# Replacements in a nanobody directed at a cysteine-rich CPCC domain protein

Target, a cysteine-rich CPCC domain-containing protein from Bacillota: MKEKFFYLPEAENNLPGEIQPDPQPPKPEGKYPCPCCSCITFPVPREEAVAFICPVCFWENDLFLSREDEPSDENHGLTLAQARENYKTLGVCRRELLPYVRAPRPGELPR

Starting nanobody: DVQLVESGGGLVQPGGSLRLSCAASGRTFSIRLMGWFRQAPGKEREFIGAIKVSNGKTYYALSEKGRFTISRDNSKNTLYLQMNSLRPEDTAVYYCAARGPRDPDNLNHFDYWGQGTLVTVSS

Computed backbone of the complex, before any changes:
């Protein structure tokens, strides 16, 4: 299965660049911490990670929040504070999302 | 499934203004977020800002947000970018993007992208 991680659309088909035809999907390496679980899963700084979903805790980054105790529409009314506590106790930002999360990879562990 | 078409780009002199439009069509009822990005030749893509479809709340990544304003016409499913006091460094291809329903198999920030509209700021 291939997963694409782009903020911009690919160029036209007649500009193949380094398109990889094989089935090994490029998964972007995380470089920045998730605001919920602190794992290094964000490919860009938090302030640029519009709607990115952390693969470890499944918190959807919500740039529209001004406080950690503000309900997040993108996260079904969950606050960041609640999501952080849920991760500590459940391993996921919201219990219903537990089937979708994965353990952090070694390079994703918080520093 | 969802198609985005940008328009309104062109050549404008420094200090001028330009309004970009992004028409959304197809299964637009599923769109939760819309946003603007830009990419100048030879540079990395840049997030400009986004708007929530549900409540119209906006977020701007650029420090000089006073020059750019994002708005949306819900009845027409059209996103706008008003750009004022344009400078040569604003020259770029401007992209509209949209985020659909949450999909645990797709972690990309935006699911749908337009083809872009070129803005050139030059005397």
């Amino acid at each position: 299965m291939k997963e694409k991680f782009f903020y911009l659309p690919e160029a036209e088909n007649n500009l193949p660049g380094e398109i990889q035809p094989d089935p090994q999907p490029p998964k972007p390496e995380g470089k920045y911490p998730c605001p919920c679980c602190s794992c290094i899963t964000f490919p860009v700084p938090r302030e640029e990670a519009v709607a990115f979903i952390c693969p470890v805790c499944f918190w959807e980054n919500d740039l529209f929040l001004s406080r950690e105790d503000e309900p997040s529409d993108e996260n079904h009314g969950l606050t960041l504070a609640q999501a952080r506590e849920n991760y500590k106790t459940l391993g996921v930002c919201r219990r219903e999302l537990l089937p979708y999360v994965r353990a952090p990879r070694p390079g994703e562990l918080p520093r | 499934d969802v198609q985005l078409v940008e328009s309104g780009g062109g050549l404008v002199q420094p200090g001028g203004s330009l309004r970009l439009s992004c028409a959304a069509s197809g299964r637009t009822f599923s769109i939760r977020l819309m946003g603007w990005f830009r990419q100048a030749p030879g540079k990395e893509r840049e997030f400009i800002g986004a708007i929530k479809v549900s409540n119209g709340k906006t977020y701007y990544a650029l420090s000089e947000k006073g020059r750019f304003t994002i708005s949306r016409d819900n009845s027409k499913n059209t996103l706008y970018l008003q750009m004022n006091s344009l400078r040569p460094e604003d020259t770029a291809v401007y992209y509209c993007a949209a985020r659909g329903p949450r999909d645990p198999d797709n972690l990309n920030h935006f699911d749908y992208w337009g083809q872009g509209t070129l803005v050139t700021v030059s005397s």

The modelled site combined hydrophobic target residues, including Y7, V50, I53, F64 and Y100, with the acidic E60, D62, E70 and E74. The binder's CDR1 and CDR2 gathered around F64 and nearby acids, CDR3 lay along A49 to E60, and framework residues met Y7, L8 and V50. Numbering is sequential along each chain and follows no antibody scheme.

All structures and binding effects described here were computed, not measured. Each variant was ranked against the reference, the best design up to that point, beginning with the starting nanobody.

Trial 1. The replacement was H to G at position 109 in CDR3, where histidine had contacted target A49, V50 and F52 and hydrogen-bonded to the V50 backbone. The variant was predicted to bind more tightly and became the reference. G109 only grazed target Y7, V50 and A51, but the binder shifted, bringing framework F37, Q39 and R45 against target L8, A11 and P9, respectively, while binder K57 lost its salt bridge to E70. Removing the side chain may have let the framework settle closer.

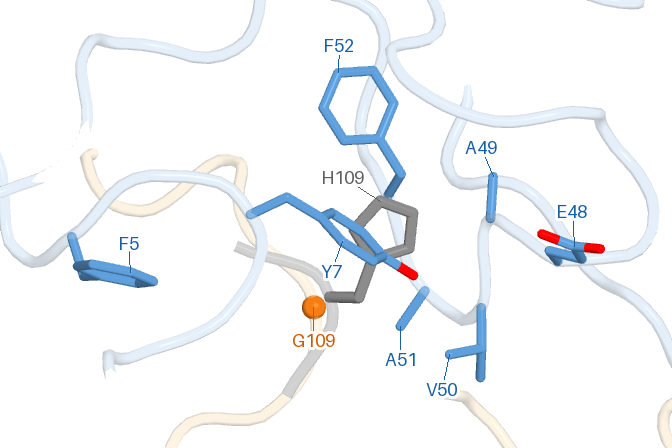
H to G at position 109, with the old side chain gray, the new residue orange and target residues, including Y7, V50 and F52, blue. Here and below, any dashes link polar atoms that lie close in one sampled model; the text counts only contacts that most of the models share.

Trial 2. K to L at position 52 altered a CDR2 lysine that rested on target F64 and formed a salt bridge with D73. Here the replacement lowered predicted binding sharply and was discarded. The variant could not be placed reliably on the target, so its contacts were unknown. Lysine probably suited this spot by offering both a hydrocarbon stem to the ring and a charge to the acids.

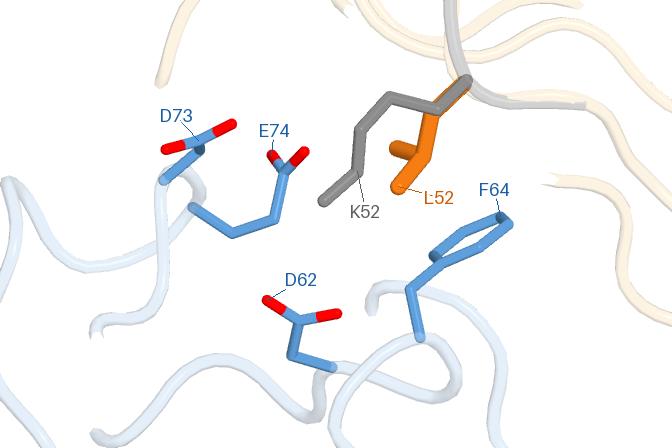
K to L at position 52, with the variant laid onto the earlier design's pose beside target D62, F64, D73 and E74.

Trial 3. P to S at position 104 was combined with L to P at position 107, both in CDR3. P104 had touched target F58 and Y100, while L107 had lain against I53, P55 and F58 and shared a backbone hydrogen bond with I53. The predicted consequence was weakened binding, and neither was kept. In a shifted pose, S104 had no stable partner, P107 met target F5 instead, and binder N108 lost its bond to the Y7 backbone. Proline cannot donate a backbone hydrogen bond, which may have contributed, but the two effects were not separated.

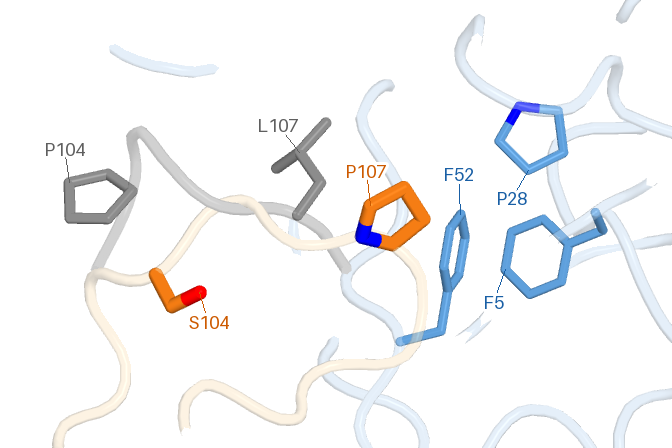
P to S at position 104 and L to P at position 107, with the old binder laid onto the new pose near target F5, P28 and F52.

Trial 4. The binder was modified through Y to W at position 59 in CDR2 and D to S at position 105 in CDR3. Y59 had contacted target L63 and F64 and hydrogen-bonded to the E47 backbone, whereas D105 had only brushed M1. Computed affinity fell, and the reference stood. W59 kept those interactions and also leaned on E47, while S105 made no lasting contact. The binder moved, losing contacts with target Y7, P9 and A11. That movement may explain the decline, although neither replacement could be singled out.

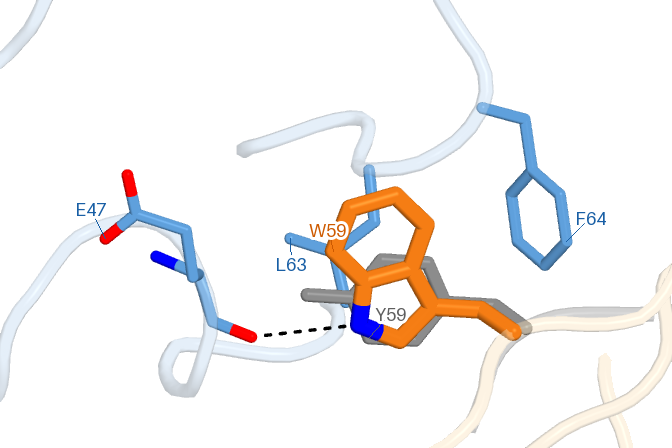
Y to W at position 59, with target E47, L63 and F64.

Trial 5. R to S at position 99 shortened a CDR3 residue that lay against target A51 and formed a salt bridge with E60. Once this replacement was made, the binder was expected to grip more loosely, so arginine stayed. S99 had no persistent contact. Binder R102 gained a bond to the E74 backbone, but K52 lost its salt bridge to D73, and the framework withdrew from target P9 and A11. Serine presumably lacked the reach and charge to serve here.

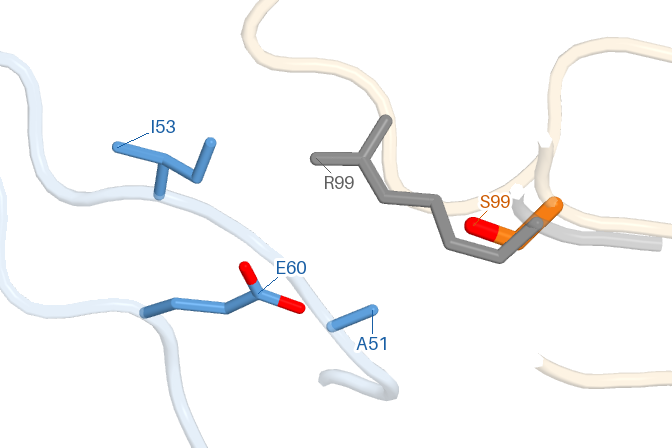
R to S at position 99, with target A51, I53 and E60.

Trial 6. S to D at position 54 changed a CDR2 residue in marginal contact with target D73. The variant showed essentially unchanged predicted binding and was not adopted. D54 placed a negative charge near D73. Binder R102 and L107 lost their bonds to the target backbone, but R102 also escaped the like charge of target R94. These effects may have partly cancelled.

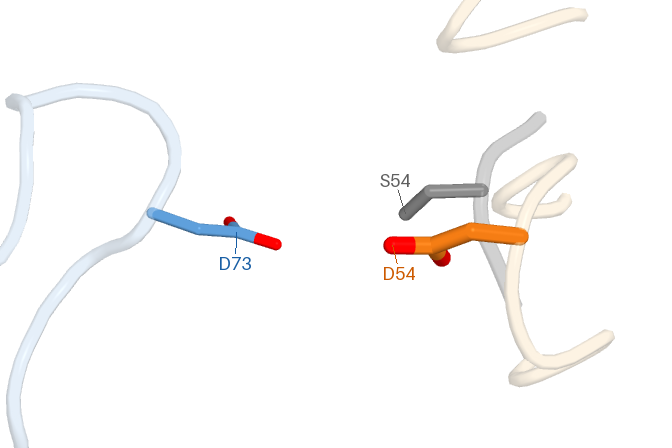
S to D at position 54, with target D73.

Trial 7. L to I at position 33 in CDR1 accompanied N to D at position 108 in CDR3. L33 had touched target F64, and N108 had contacted F6 and Y7 and hydrogen-bonded to their backbones. Binding was predicted to be tighter, and both replacements entered the reference. I33 reached target E74 as well as F64, while D108 stayed against F6 and formed a salt bridge with K27. The pose shifted, restoring the bridge from binder K57 to E70 and giving up the A11 contact. Better charge pairing was a plausible cause, but neither replacement was tested alone.

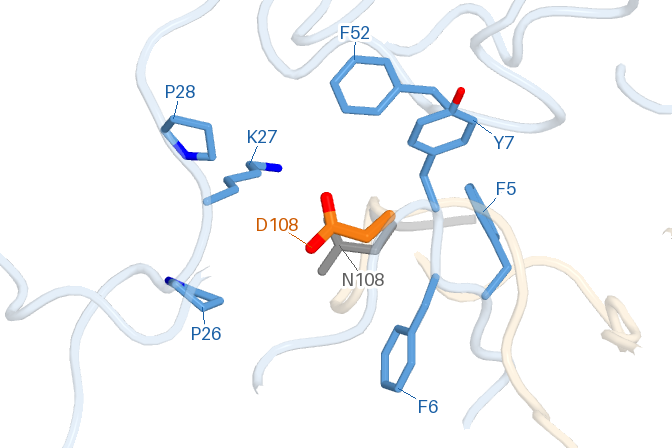
N to D at position 108, with target residues including F6, Y7 and K27.

Trial 8. L to F at position 107 enlarged the CDR3 side chain seated on target I53, P55 and F58. Here the replacement lowered modelled binding, and leucine was retained. F107 kept these contacts and the I53 backbone bond and added F52, but the binder shifted and its D108 parted from target K27. The ring may have been too bulky for this seat.

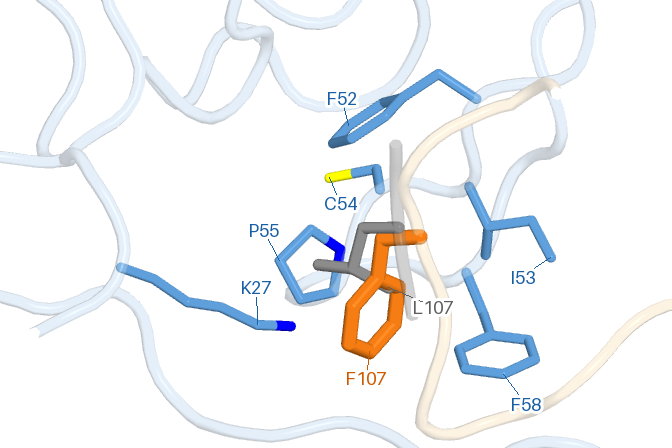
L to F at position 107, with the old binder laid onto the new pose near target K27, F52, I53, P55 and F58.

Trial 9. D to K at position 103 reversed the charge of a CDR3 residue that only skimmed target I53. The computed consequence was weakened binding, and the reference was unchanged. K103 found no stable partner. In the altered pose, binder R32 exchanged its salt bridge with target E60 for a hydrogen bond to the D73 backbone, suggesting an indirect cost.

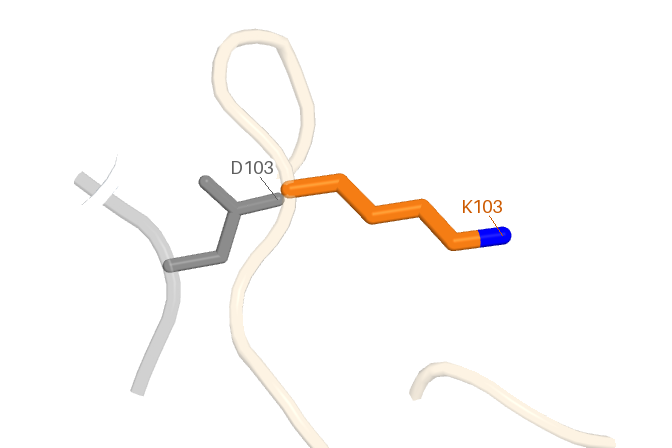
D to K at position 103, with the old binder laid onto the new pose and no target residue near enough to draw.

Trial 10. CDR2 was modified through T to I at position 58, where threonine had scarcely reached target F64. Predicted affinity held steady, and the replacement was not carried forward. I58 remained just as peripheral. As the pose moved, binder K52 settled against target D73 and E74, while K57 lost its bond to the F64 backbone. The side chain at position 58 probably contributed little directly.

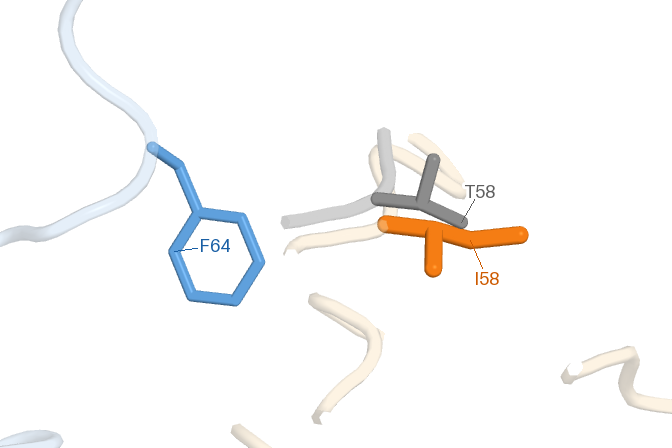
T to I at position 58, with target F64.

Trial 11. D to Y at position 111 replaced a CDR3 residue with no consistent target contact. The variant showed poorer predicted binding and was set aside. Y111 did not engage the target either, and binder R32 lost its salt bridge with E60. The local contacts did not explain how this arose.

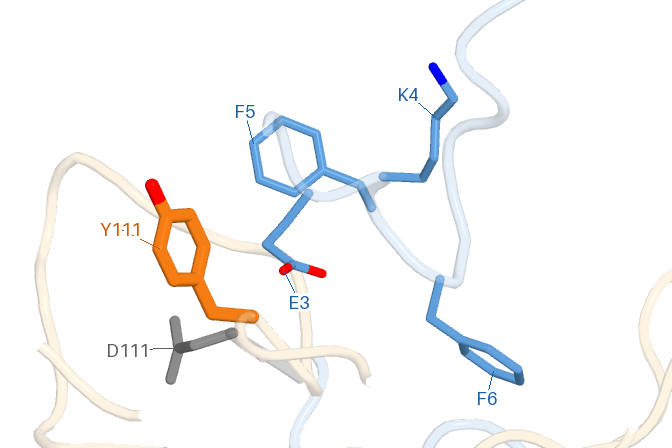
D to Y at position 111, with target E3, K4, F5 and F6.

Trial 12. L to S at position 107 put a small polar residue where the CDR3 leucine had covered target I53, P55 and F58. Binding was predicted to be looser, so the reference stood. S107 kept its contact and backbone bond with I53 and hydrogen-bonded to K27, but no longer reached P55 or F58. The new polar bond apparently did not repay the lost hydrophobic packing.

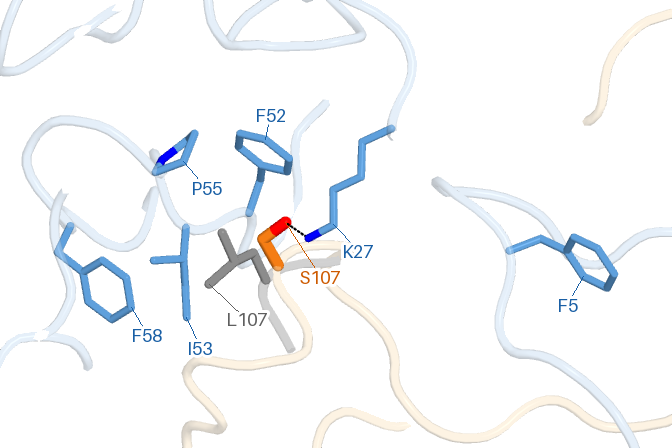
L to S at position 107, with target residues including K27, I53, P55 and F58.

Trial 13. The replacement was R to F at position 102 in CDR3. Arginine had touched target I53, hydrogen-bonded to the F58 backbone and paired with E60, while lying near the positive R94. With this replacement, the binder was expected to grip more tightly, and it became the reference. F102 nestled among target I53, F58, L97 and Y100, and binder R45 and K52 gained contacts with L8 and D73, respectively. Covering this hydrophobic patch and relieving the repulsion probably outweighed the lost polar bonds.

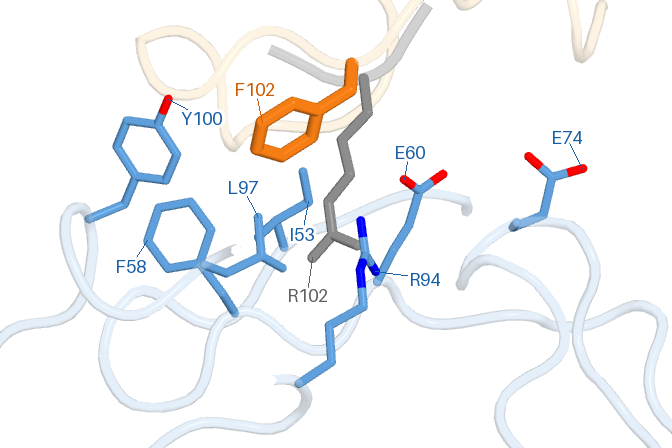
R to F at position 102, with target residues including I53, F58, E60, R94, L97 and Y100.

Trial 14. F to R at position 102 was paired with D to E at position 108. In CDR3, F102 had occupied the hydrophobic patch, and D108 had contacted target Y7 and formed a salt bridge with K27. The variant showed poorer computed binding and was dropped. R102 resumed its former contacts, including its approach to R94, while E108 only grazed target P28 and F52. The pose shifted, and binder R45 lost L8 and R99 its bond to the A51 backbone. Trial 13 suggested that arginine carried a cost, but the share due to glutamate was unresolved.

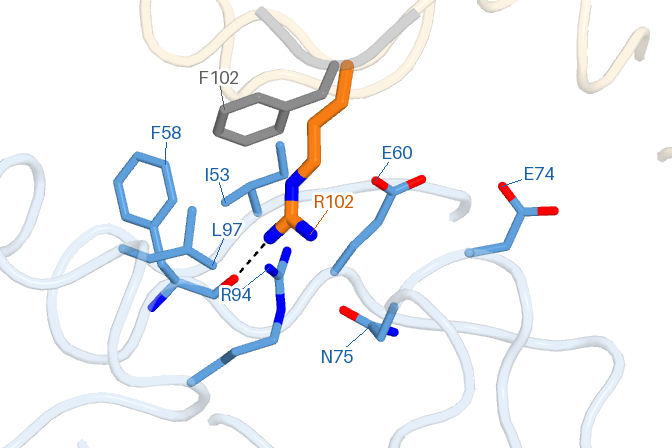
F to R at position 102, with target residues including I53, F58, E60 and R94.

Trial 15. L to F at position 107 was made again, now alongside binder F102, with leucine still resting on target I53, P55 and F58. The variant was predicted to bind more loosely and was not kept. F107 retained the same partners and the I53 backbone bond, so the contacts offered no explanation. Together with trial 8, the result suggested that leucine's shape fitted better.

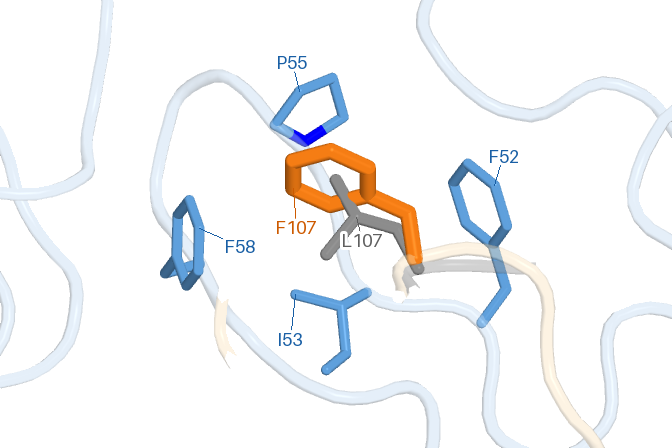
L to F at position 107, with target F52, I53, P55 and F58.

Trial 16. F to Y at position 110 added a hydroxyl to the CDR3 ring lying against target V50. Here the replacement lowered predicted binding, and phenylalanine stayed. Y110 still met V50, while binder K52 lost its packing against D73. The hydroxyl may have been poorly accommodated in nonpolar surroundings, though the contacts did not establish this.

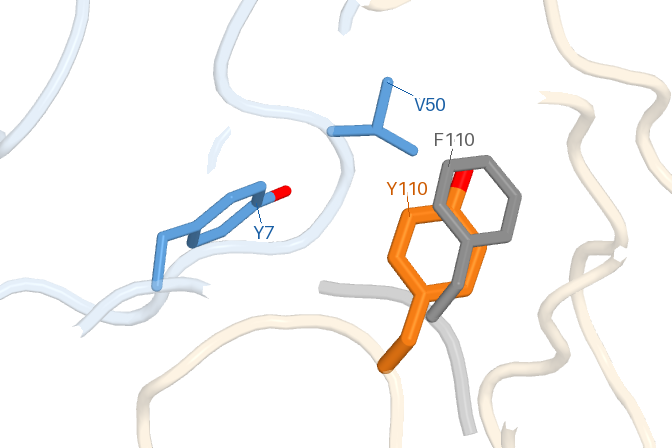
F to Y at position 110, with target Y7 and V50.

Trial 17. F to T at position 102 removed the CDR3 ring that contacted target I53, F58, L97 and Y100. The predicted consequence was weakened binding, and the reference was retained. T102 hydrogen-bonded to target E60 but left the patch uncovered, and the shifted binder lost interactions with L8, D73 and the A51 backbone. As with arginine, a polar link to E60 seemed worth less than aromatic packing.

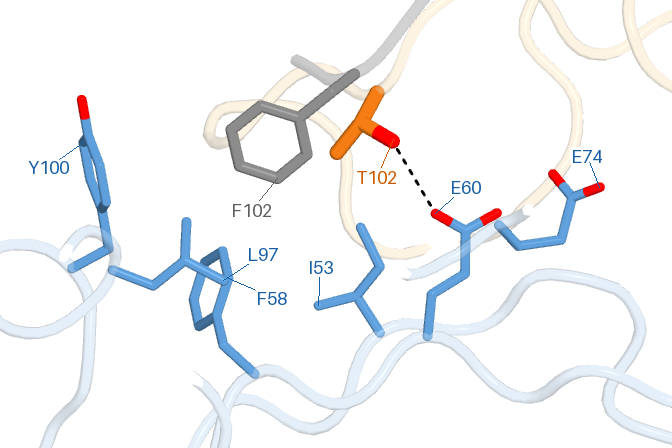
F to T at position 102, with target residues including I53, F58, E60, L97 and Y100.

The highest-ranked design was that of trial 13, carrying L to I at position 33, R to F at position 102, N to D at position 108 and H to G at position 109. It was predicted to bind far better than the starting nanobody, and its interface was modelled with confidence.

Final sequence: DVQLVESGGGLVQPGGSLRLSCAASGRTFSIRIMGWFRQAPGKEREFIGAIKVSNGKTYYALSEKGRFTISRDNSKNTLYLQMNSLRPEDTAVYYCAARGPFDPDNLDGFDYWGQGTLVTVSS

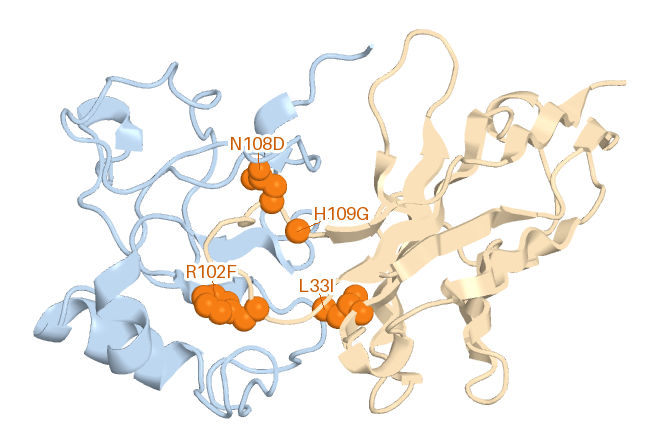
The whole final complex, with the target pale blue, the binder pale orange and side chains that differ from the start as orange spheres.

Overall, the predictions favored a CDR3 fitted to the target's hydrophobic surface. This meant an aromatic ring at position 102 against I53, F58, L97 and Y100, a medium aliphatic side chain at 107 against I53, P55 and F58, and phenylalanine at 110 against V50, preceded by glycine at 109. Around this core they favored long basic residues, with binder K52 beside target F64, D73 and E74, R99 on A51, and R32, never itself replaced, paired with E60 and E74. Binder I33 on F64 and D108 opposite K27 were favored as a pair, while Y59 on L63 and F64 and P104 on Y100 were tested only alongside other replacements.

The predictions disfavored leucine at binder position 52, serine at 99, arginine or threonine at 102, a ring or a small polar residue at 107, and a hydroxyl on the ring at 110. They also favored leaving binder D103 and D111 in place despite their scant target contact, and were indifferent to the replacements tried at the peripheral positions 54 and 58.